The target is an AsnC/Lrp ligand binding domain-containing transcription regulator from Methanobacterium, possibly just one domain of it: MSSEEVKENIKLLQERFKSIADITVSYDRYDIIVYNYDEVEDISKFIKEETTIKSWTVLKTKVNPNTEFDWI

The starting binder is a nanobody (VHH) of 120 residues: DVQLVESGGGLVQAGGSLRLSCAASGFTIYLARMYWGRQAPGKGREWVSDINSVLGRTYYASSVKGRFTISRDNAKNTLYLQMNNLKPEDTALYYCVKLQVVDGLVTLVWGQGTQVTVSS

Folding the sequences together gives this model.
Amino acid sequence: MSSEEVKENIKLLQERFKSIADITVSYDRYDIIVYNYDEVEDISKFIKEETTIKSWTVLKTKVNPNTEFDWI
Amino acid sequence: DVQLVESGGGLVQAGGSLRLSCAASGFTIYLARMYWGRQAPGKGREWVSDINSVLGRTYYASSVKGRFTISRDNAKNTLYLQMNNLKPEDTALYYCVKLQVVDGLVTLVWGQGTQVTVSS
Repeated sequence: MSSEEVKENIKLLQERFKSIADITVSYDRYDIIVYNYDEVEDISKFIKEETTIKSWTVLKTKVNPNTEFDWI
Repeated sequence: DVQLVESGGGLVQAGGSLRLSCAASGFTIYLARMYWGRQAPGKGREWVSDINSVLGRTYYASSVKGRFTISRDNAKNTLYLQMNNLKPEDTALYYCVKLQVVDGLVTLVWGQGTQVTVSS
């Protein structure tokens, strides 16, 4: 899996979904880190239909960049 | 083996400027969400700024917005914080922080910090 392919897949997801806090990649697995689960079904559908991603997991984070520090 | 090494702190008079650097190794900074955090004496840790992976959207605490700028140099694998119009309340130990997933758990990796002291 090429570096350019990974960058493009991350870009497509980040542009589309507001709930995505970030995306990390290990080997061929994408960890989709979200603030909430509101868009999870739409994210999964988009990944299957519009990206080259074959392996992913959705994880929730409590980190919030928009308010007072909460680094739990 | 993730390492975050901050530098560029020091003593500066109010109204002055500093640029902090964070040299990252063990990962590609462009592909990570990176933060600057700080801890003033006797206080808890405070989020200052962050930049998301790839797109590089930036976010700032209200107390620093308009004065601080987060950026990265992907060729040097380095994160920066440009701090302008510094105030005594900006005095703190400043940390570079990386968002990371370990065994399905979202966690943070912290550097050792660099001290910024702003005199009035």

Residues are numbered sequentially along each chain, not by an antibody scheme. Every structure and every effect on binding described here is computed, and none is measured.

The site has three parts. A target helix carrying K7, I10, K11, Q14 and E15 meets binder Y30 from CDR1 and S53, V54 and L55 from CDR2. On the target's strands, A21 and D22 hydrogen-bond with binder R33, while D31, I33, L59 and T61 lie against the CDR3 residues L99, V101 and V106. Toward the target's C-terminus, the stretch from V63 to W71 meets binder Y35, W47, V97, L108 and W110. Each round makes an edit to the parent, meaning the best design so far.

Round 1 makes the edit L31S in CDR1, and predicted binding is weaker. The leucine only grazes target I10 and I23, yet the serine variant cannot be placed reliably on the target. A nonpolar side chain may help cover these isoleucines or support its own loop, though such light contacts explain little.

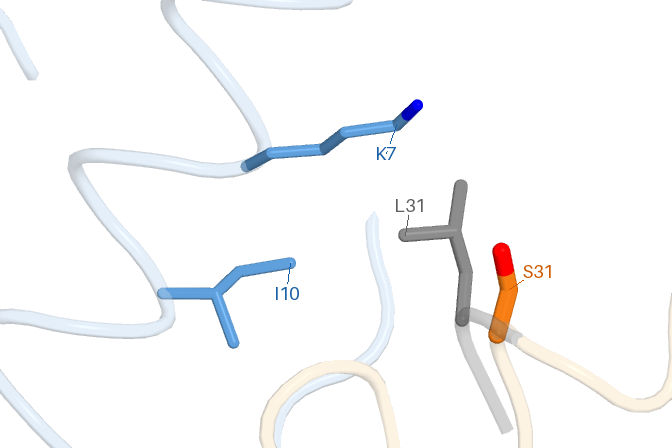
Binder edit L31S, with the old side chain in gray, the new one in orange, and target K7 and I10 in blue. Here and below, any dashes link polar atoms that lie close in one sampled model; some don't hold up in repeat predictions, and the text doesn't count them.

In round 2, V101K in CDR3 is predicted to impair binding. The valine rests against target D31, I33 and L59; with lysine, the binder's position becomes uncertain. Lysine could in principle pair with the aspartate, but a long, charged side chain probably suits the two hydrophobic neighbors poorly.

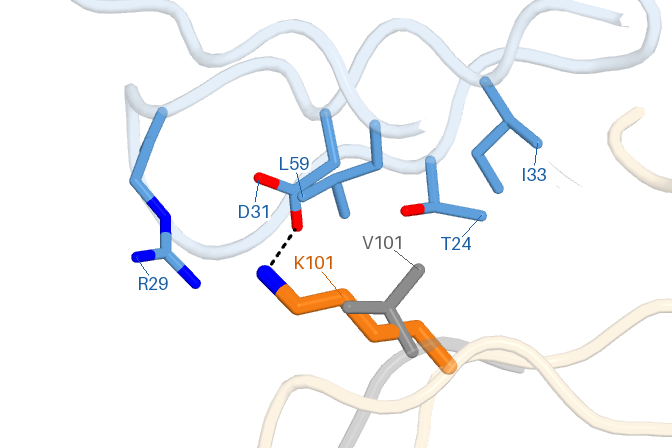
Binder edit V101K beside target T24, R29, D31, I33 and L59.

Round 3 tries Y35V in CDR1, which lowers predicted affinity. The binder's tyrosine lies against target V63 and W71, and the valine variant has no well-defined docking. Valine is hydrophobic too, but may be too short to fill the space that the ring occupies.

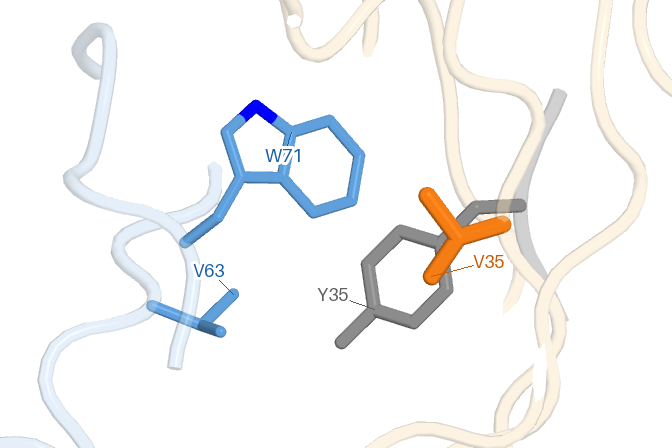
Binder edit Y35V with target V63 and W71.

With R33E in CDR1, round 4 gives weaker predicted binding. The arginine hydrogen-bonds to the backbone of target A21 and leans on target D22, which also bonds to its backbone. No dependable arrangement emerges for glutamate. A carboxylate cannot replace arginine as a hydrogen-bond donor, and it plausibly repels the aspartate.

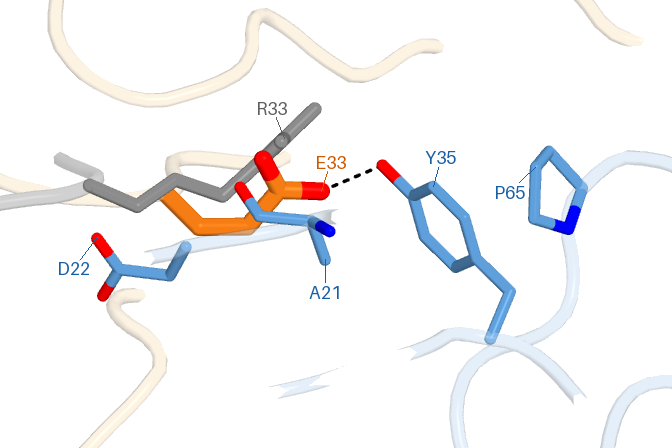
Binder edit R33E among target A21, D22, Y35 and P65.

Round 5 brings V54I in CDR2, and predicted affinity is lower. The valine fits against I10 and K11 on the target helix, whereas the isoleucine variant has no clear placement. The edit adds just one carbon, which suggests that there is little spare room here.

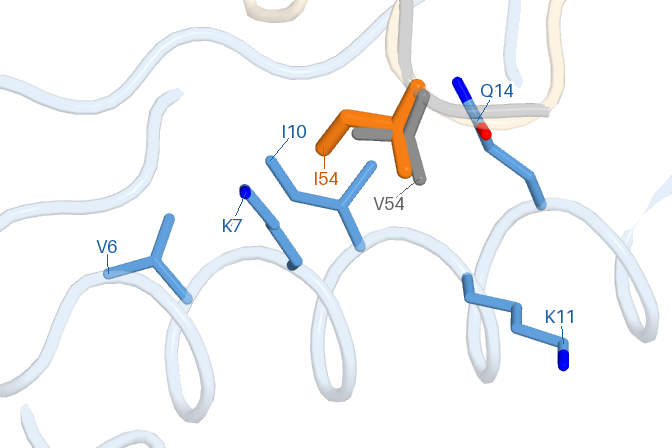
Binder edit V54I, overlaid on the parent's pose, with target V6, K7, I10, K11 and Q14.

The edit in round 6, N52S in CDR2, is predicted to impair binding. The asparagine makes only glancing contact with target Q14 and D22, and serine leaves the complex poorly defined. Serine may be too short to support the surrounding polar groups, but the contacts do not establish a cause.

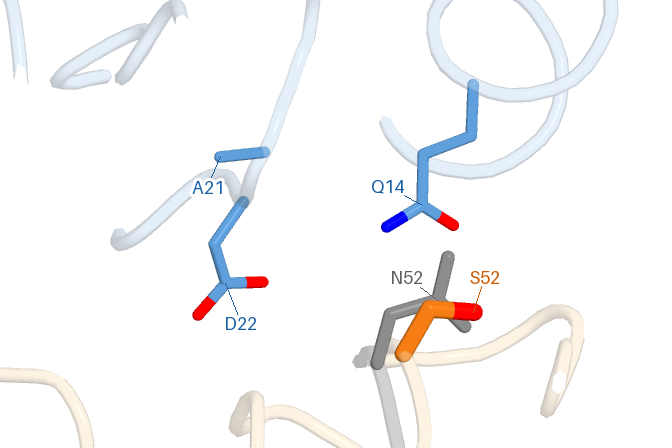
Binder edit N52S near target Q14, A21 and D22.

Round 7 tests L31R, and predicted binding weakens. The leucine's light touch on target I10 and I23 gives way to an uncertain binding mode. Since both small, polar serine and large, charged arginine fall behind, nonpolar character may be what matters at this position.

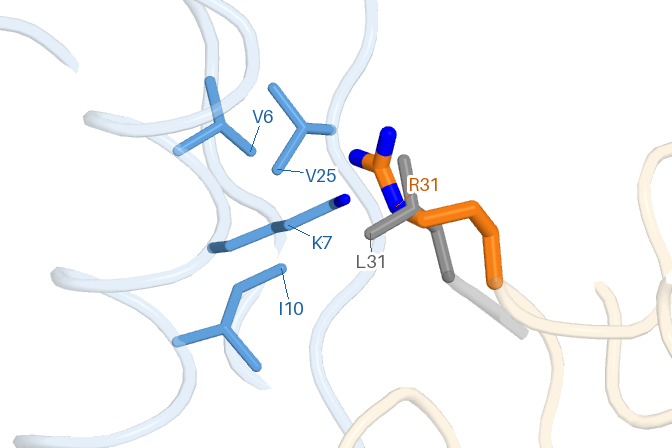
Binder edit L31R with target V6, K7, I10 and V25.

In round 8, V54T lowers predicted affinity. Threonine has nearly the shape of valine but brings a hydroxyl to the surface that meets target I10 and K11, and the variant cannot be docked with confidence. Taken with V54I, this suggests that the spot is sensitive to both size and polarity.

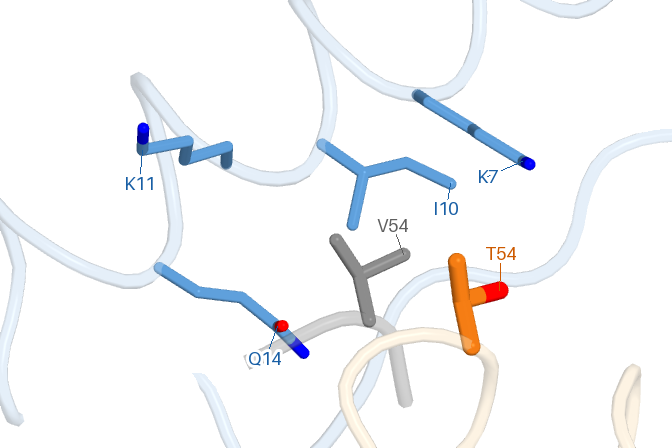
Binder edit V54T beside target K7, I10, K11 and Q14.

Round 9 makes Y35F and leaves predicted binding about the same, so the starting design remains the parent. Phenylalanine does not hold the tyrosine's contacts with target V63 and W71, and binder W47 loses touch with target T67. The contacts do not explain this tolerance, but the contrast with valine suggests that the ring matters more than its hydroxyl.

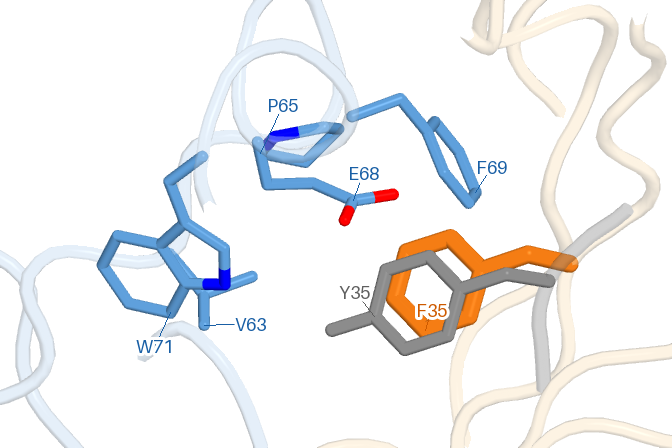
Binder edit Y35F among target V63, P65, E68, F69 and W71.

Round 10 tries N52E, and predicted binding is far stronger, making this variant the parent. Where asparagine brushes target Q14 and D22, glutamate brushes only Q14. The larger changes are nearby: binder R57 gains a hydrogen bond to the backbone of target Q14, while binder S53 gives up its bonds to target D22. Glutamate may help orient the arginine through its length and negative charge, both of which serine lacks. An edit can thus matter while making almost no contact itself.

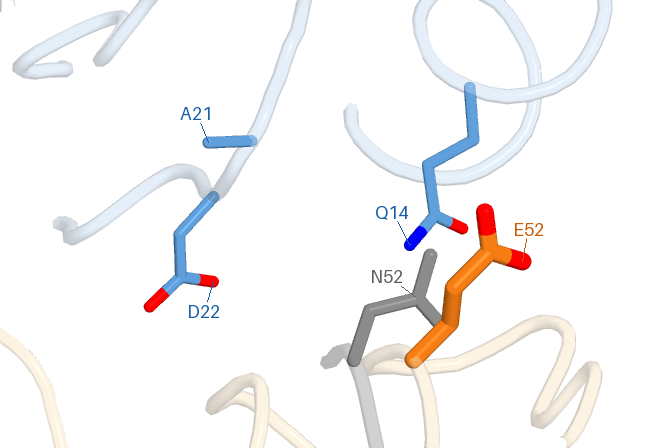
Binder edit N52E near target Q14, A21 and D22.

In round 11, D50P in CDR2 is predicted to impair binding severely. The aspartate scarcely reaches target P65, yet the proline variant has no reliable placement. Proline removes a backbone NH and restricts the chain's angles, so it may distort the strand leading into the loop.

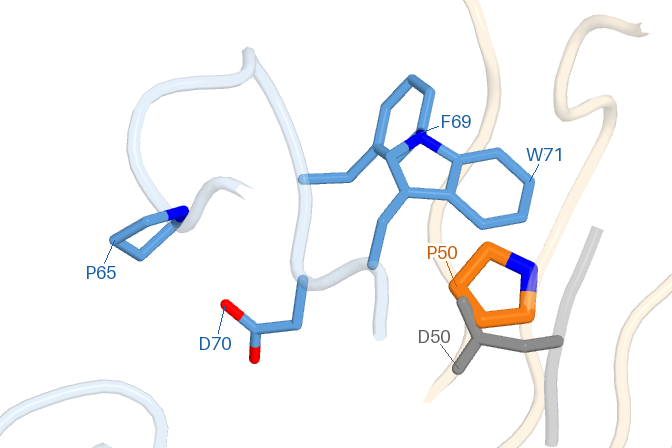
Binder edit D50P with target P65, F69, D70 and W71.

Round 12 introduces R57N in CDR2, and predicted affinity is much lower. The arginine's hydrogen bond to the backbone of target Q14 disappears, and asparagine finds no lasting contact, presumably because it is too short. The backbone of binder L55 also loses its bond to Q14, suggesting that these interactions support each other.

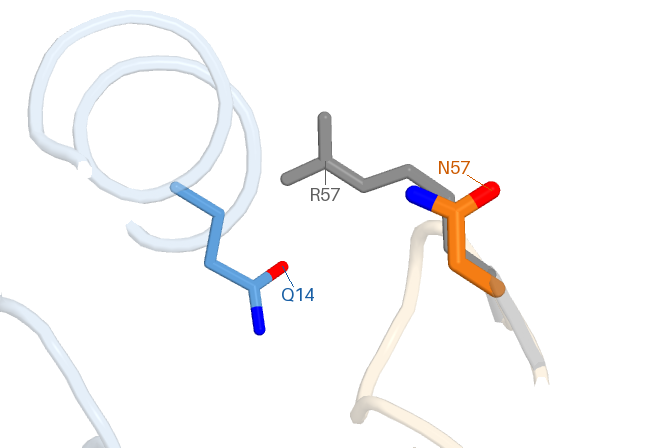
Binder edit R57N with target Q14.

With S53R in round 13, predicted binding is far weaker. The serine hydrogen-bonds to target Q14 through both its backbone and its side chain, while the arginine variant's position is unresolved. A small residue probably lets CDR2 approach the helix closely, and arginine would crowd that approach.

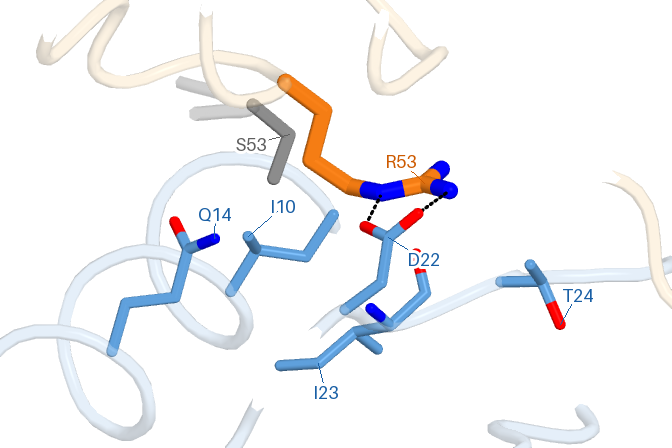
Binder edit S53R among target I10, Q14, D22, I23 and T24.

Round 14 tests L55H, which sharply lowers predicted affinity. In the parent, leucine lies along target K11, Q14 and E15, and its backbone bonds to Q14. Histidine keeps only the contact with E15. Binder R33 also loses its bond to target A21, and the backbone of binder S53 its bond to target Q14. Leucine seems to fit the carbon-rich stems of these polar side chains better than a flat, polar ring does.

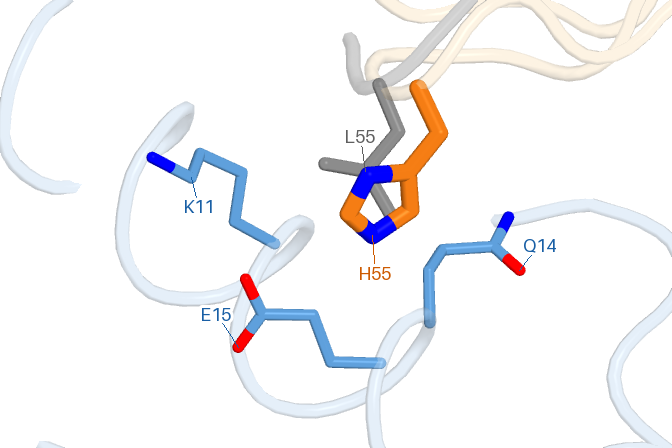
Binder edit L55H beside target K11, Q14 and E15.

The edit in round 15, V106H in CDR3, is predicted to impair binding greatly. The valine nestles against target I33, L59 and T61, and no clear complex emerges with histidine. As with V101K, the likely difficulty is a larger, more polar side chain on a mostly hydrophobic patch.

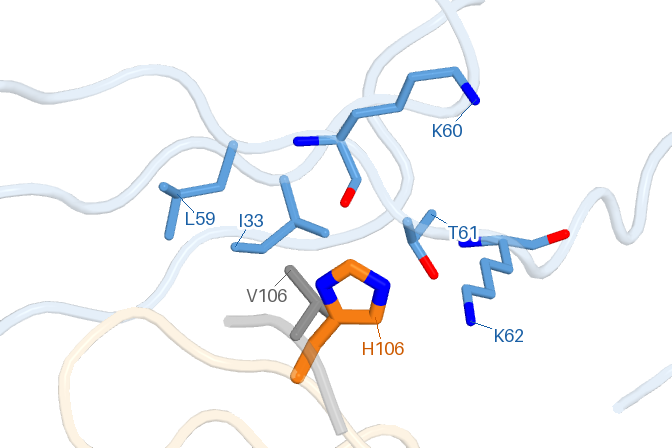
Binder edit V106H with target I33, L59, K60, T61 and K62.

Round 16 makes L108P in CDR3; predicted affinity is higher, and the edit is carried forward. The leucine touches target V63 and W71, whereas proline has no persistent contact. Binder W110 shifts from target W71 to I72, and binder W47 loses contact with target N66. Proline may stiffen CDR3 or let the target's tail settle differently, though the contacts alone do not account for the gain.

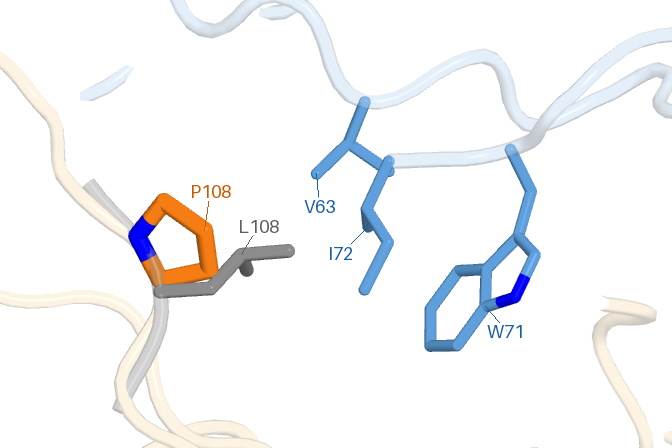
Binder edit L108P near target V63, W71 and I72.

In round 17, T107P in CDR3 is predicted to improve binding, and it joins N52E and L108P in the parent. Neither threonine nor proline keeps up any contact with the target, so the interface offers no direct explanation. One possibility is that adjacent prolines hold the loop in a shape that presents binder V106 to the target's strands.

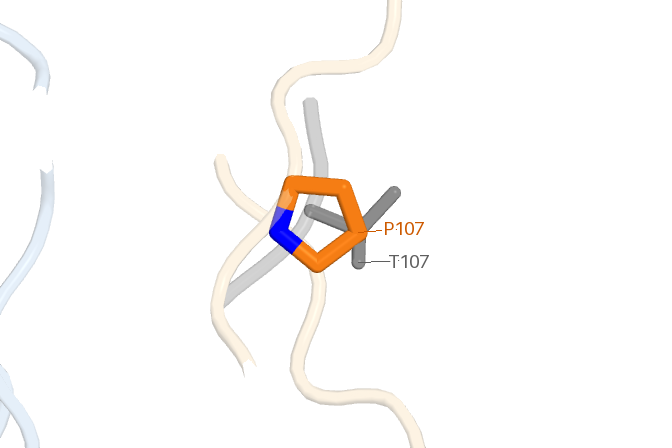
Binder edit T107P, with no target residue close enough to be drawn.

Round 18 applies R57N to this parent, and predicted binding is much weaker. As in round 12, asparagine fails to replace the bond to the backbone of target Q14, and binder L55 loses its own bond to that residue. A bond from the backbone of binder E46 to target W71 goes as well, hinting that the disturbance spreads across the site.

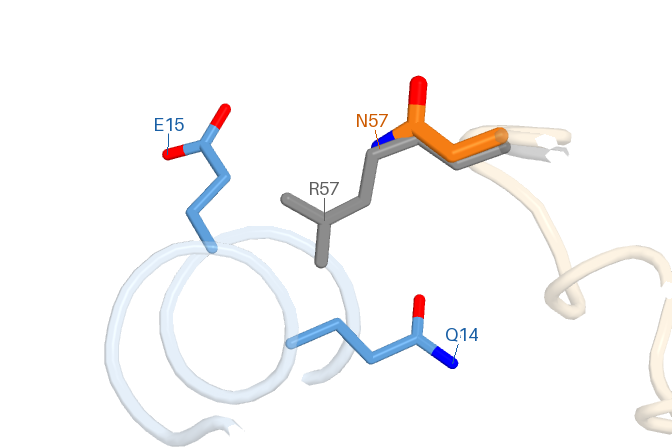
Binder edit R57N with target Q14 and E15.

Round 19 tries R57T, and predicted affinity falls steeply. Threonine has no stable contact with the target, and the bond to the backbone of target Q14 is lost. Since asparagine fares similarly, polarity alone seems insufficient, and the position probably needs arginine's reach, its charge, or both.

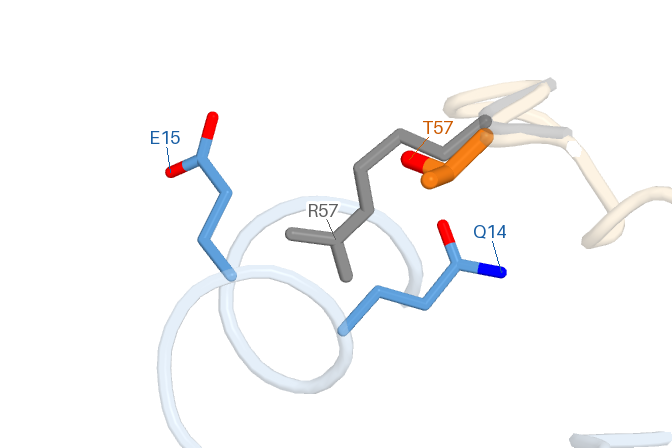
Binder edit R57T with target Q14 and E15.

The best design is that of round 17, which carries N52E, T107P and L108P and has far stronger predicted binding than the start: DVQLVESGGGLVQAGGSLRLSCAASGFTIYLARMYWGRQAPGKGREWVSDIESVLGRTYYASSVKGRFTISRDNAKNTLYLQMNNLKPEDTALYYCVKLQVVDGLVPPVWGQGTQVTVSS

Its interface is modelled with confidence and includes framework contacts absent at the start. Binder R45 hydrogen-bonds to the backbone of target D70 and I72, and binder E46 and Y95 bond to target W71. In CDR1, binder Y35 now also bonds to the target's own Y35. None of these can be assigned to a particular edit.

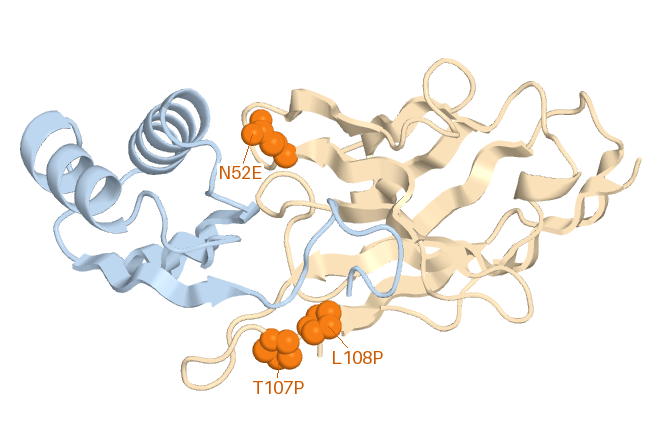
The whole final complex, with the target in pale blue, the binder in pale orange, and the side chains that differ from the start as orange spheres.

At the target helix, the predictions favor hydrogen bonds centered on Q14, supplied by the binder's small S53, the backbone of L55 and the long R57, with glutamate nearby at position 52. Beside them, binder V54 and L55 provide closely fitted aliphatic surfaces. On the strands, they favor arginine at binder position 33 facing target A21 and D22, and compact hydrophobic residues at 101 and 106 over target I33 and L59. Near target V63 and the tail, they favor an aromatic ring at binder position 35 and prolines at 107 and 108, which seem to act indirectly. Binder W47 and W110 also contact this tail, though no edit tests them.

The changes to avoid, on these predictions, are polar or charged replacements at binder positions 31, 54, 55, 101 and 106, extra bulk at 53 or 54, and short side chains at 35, 52 or 57. Charge reversal at 33 is also disfavored, as is proline at 50, so the benefit of proline in CDR3 should not be assumed elsewhere in the binder.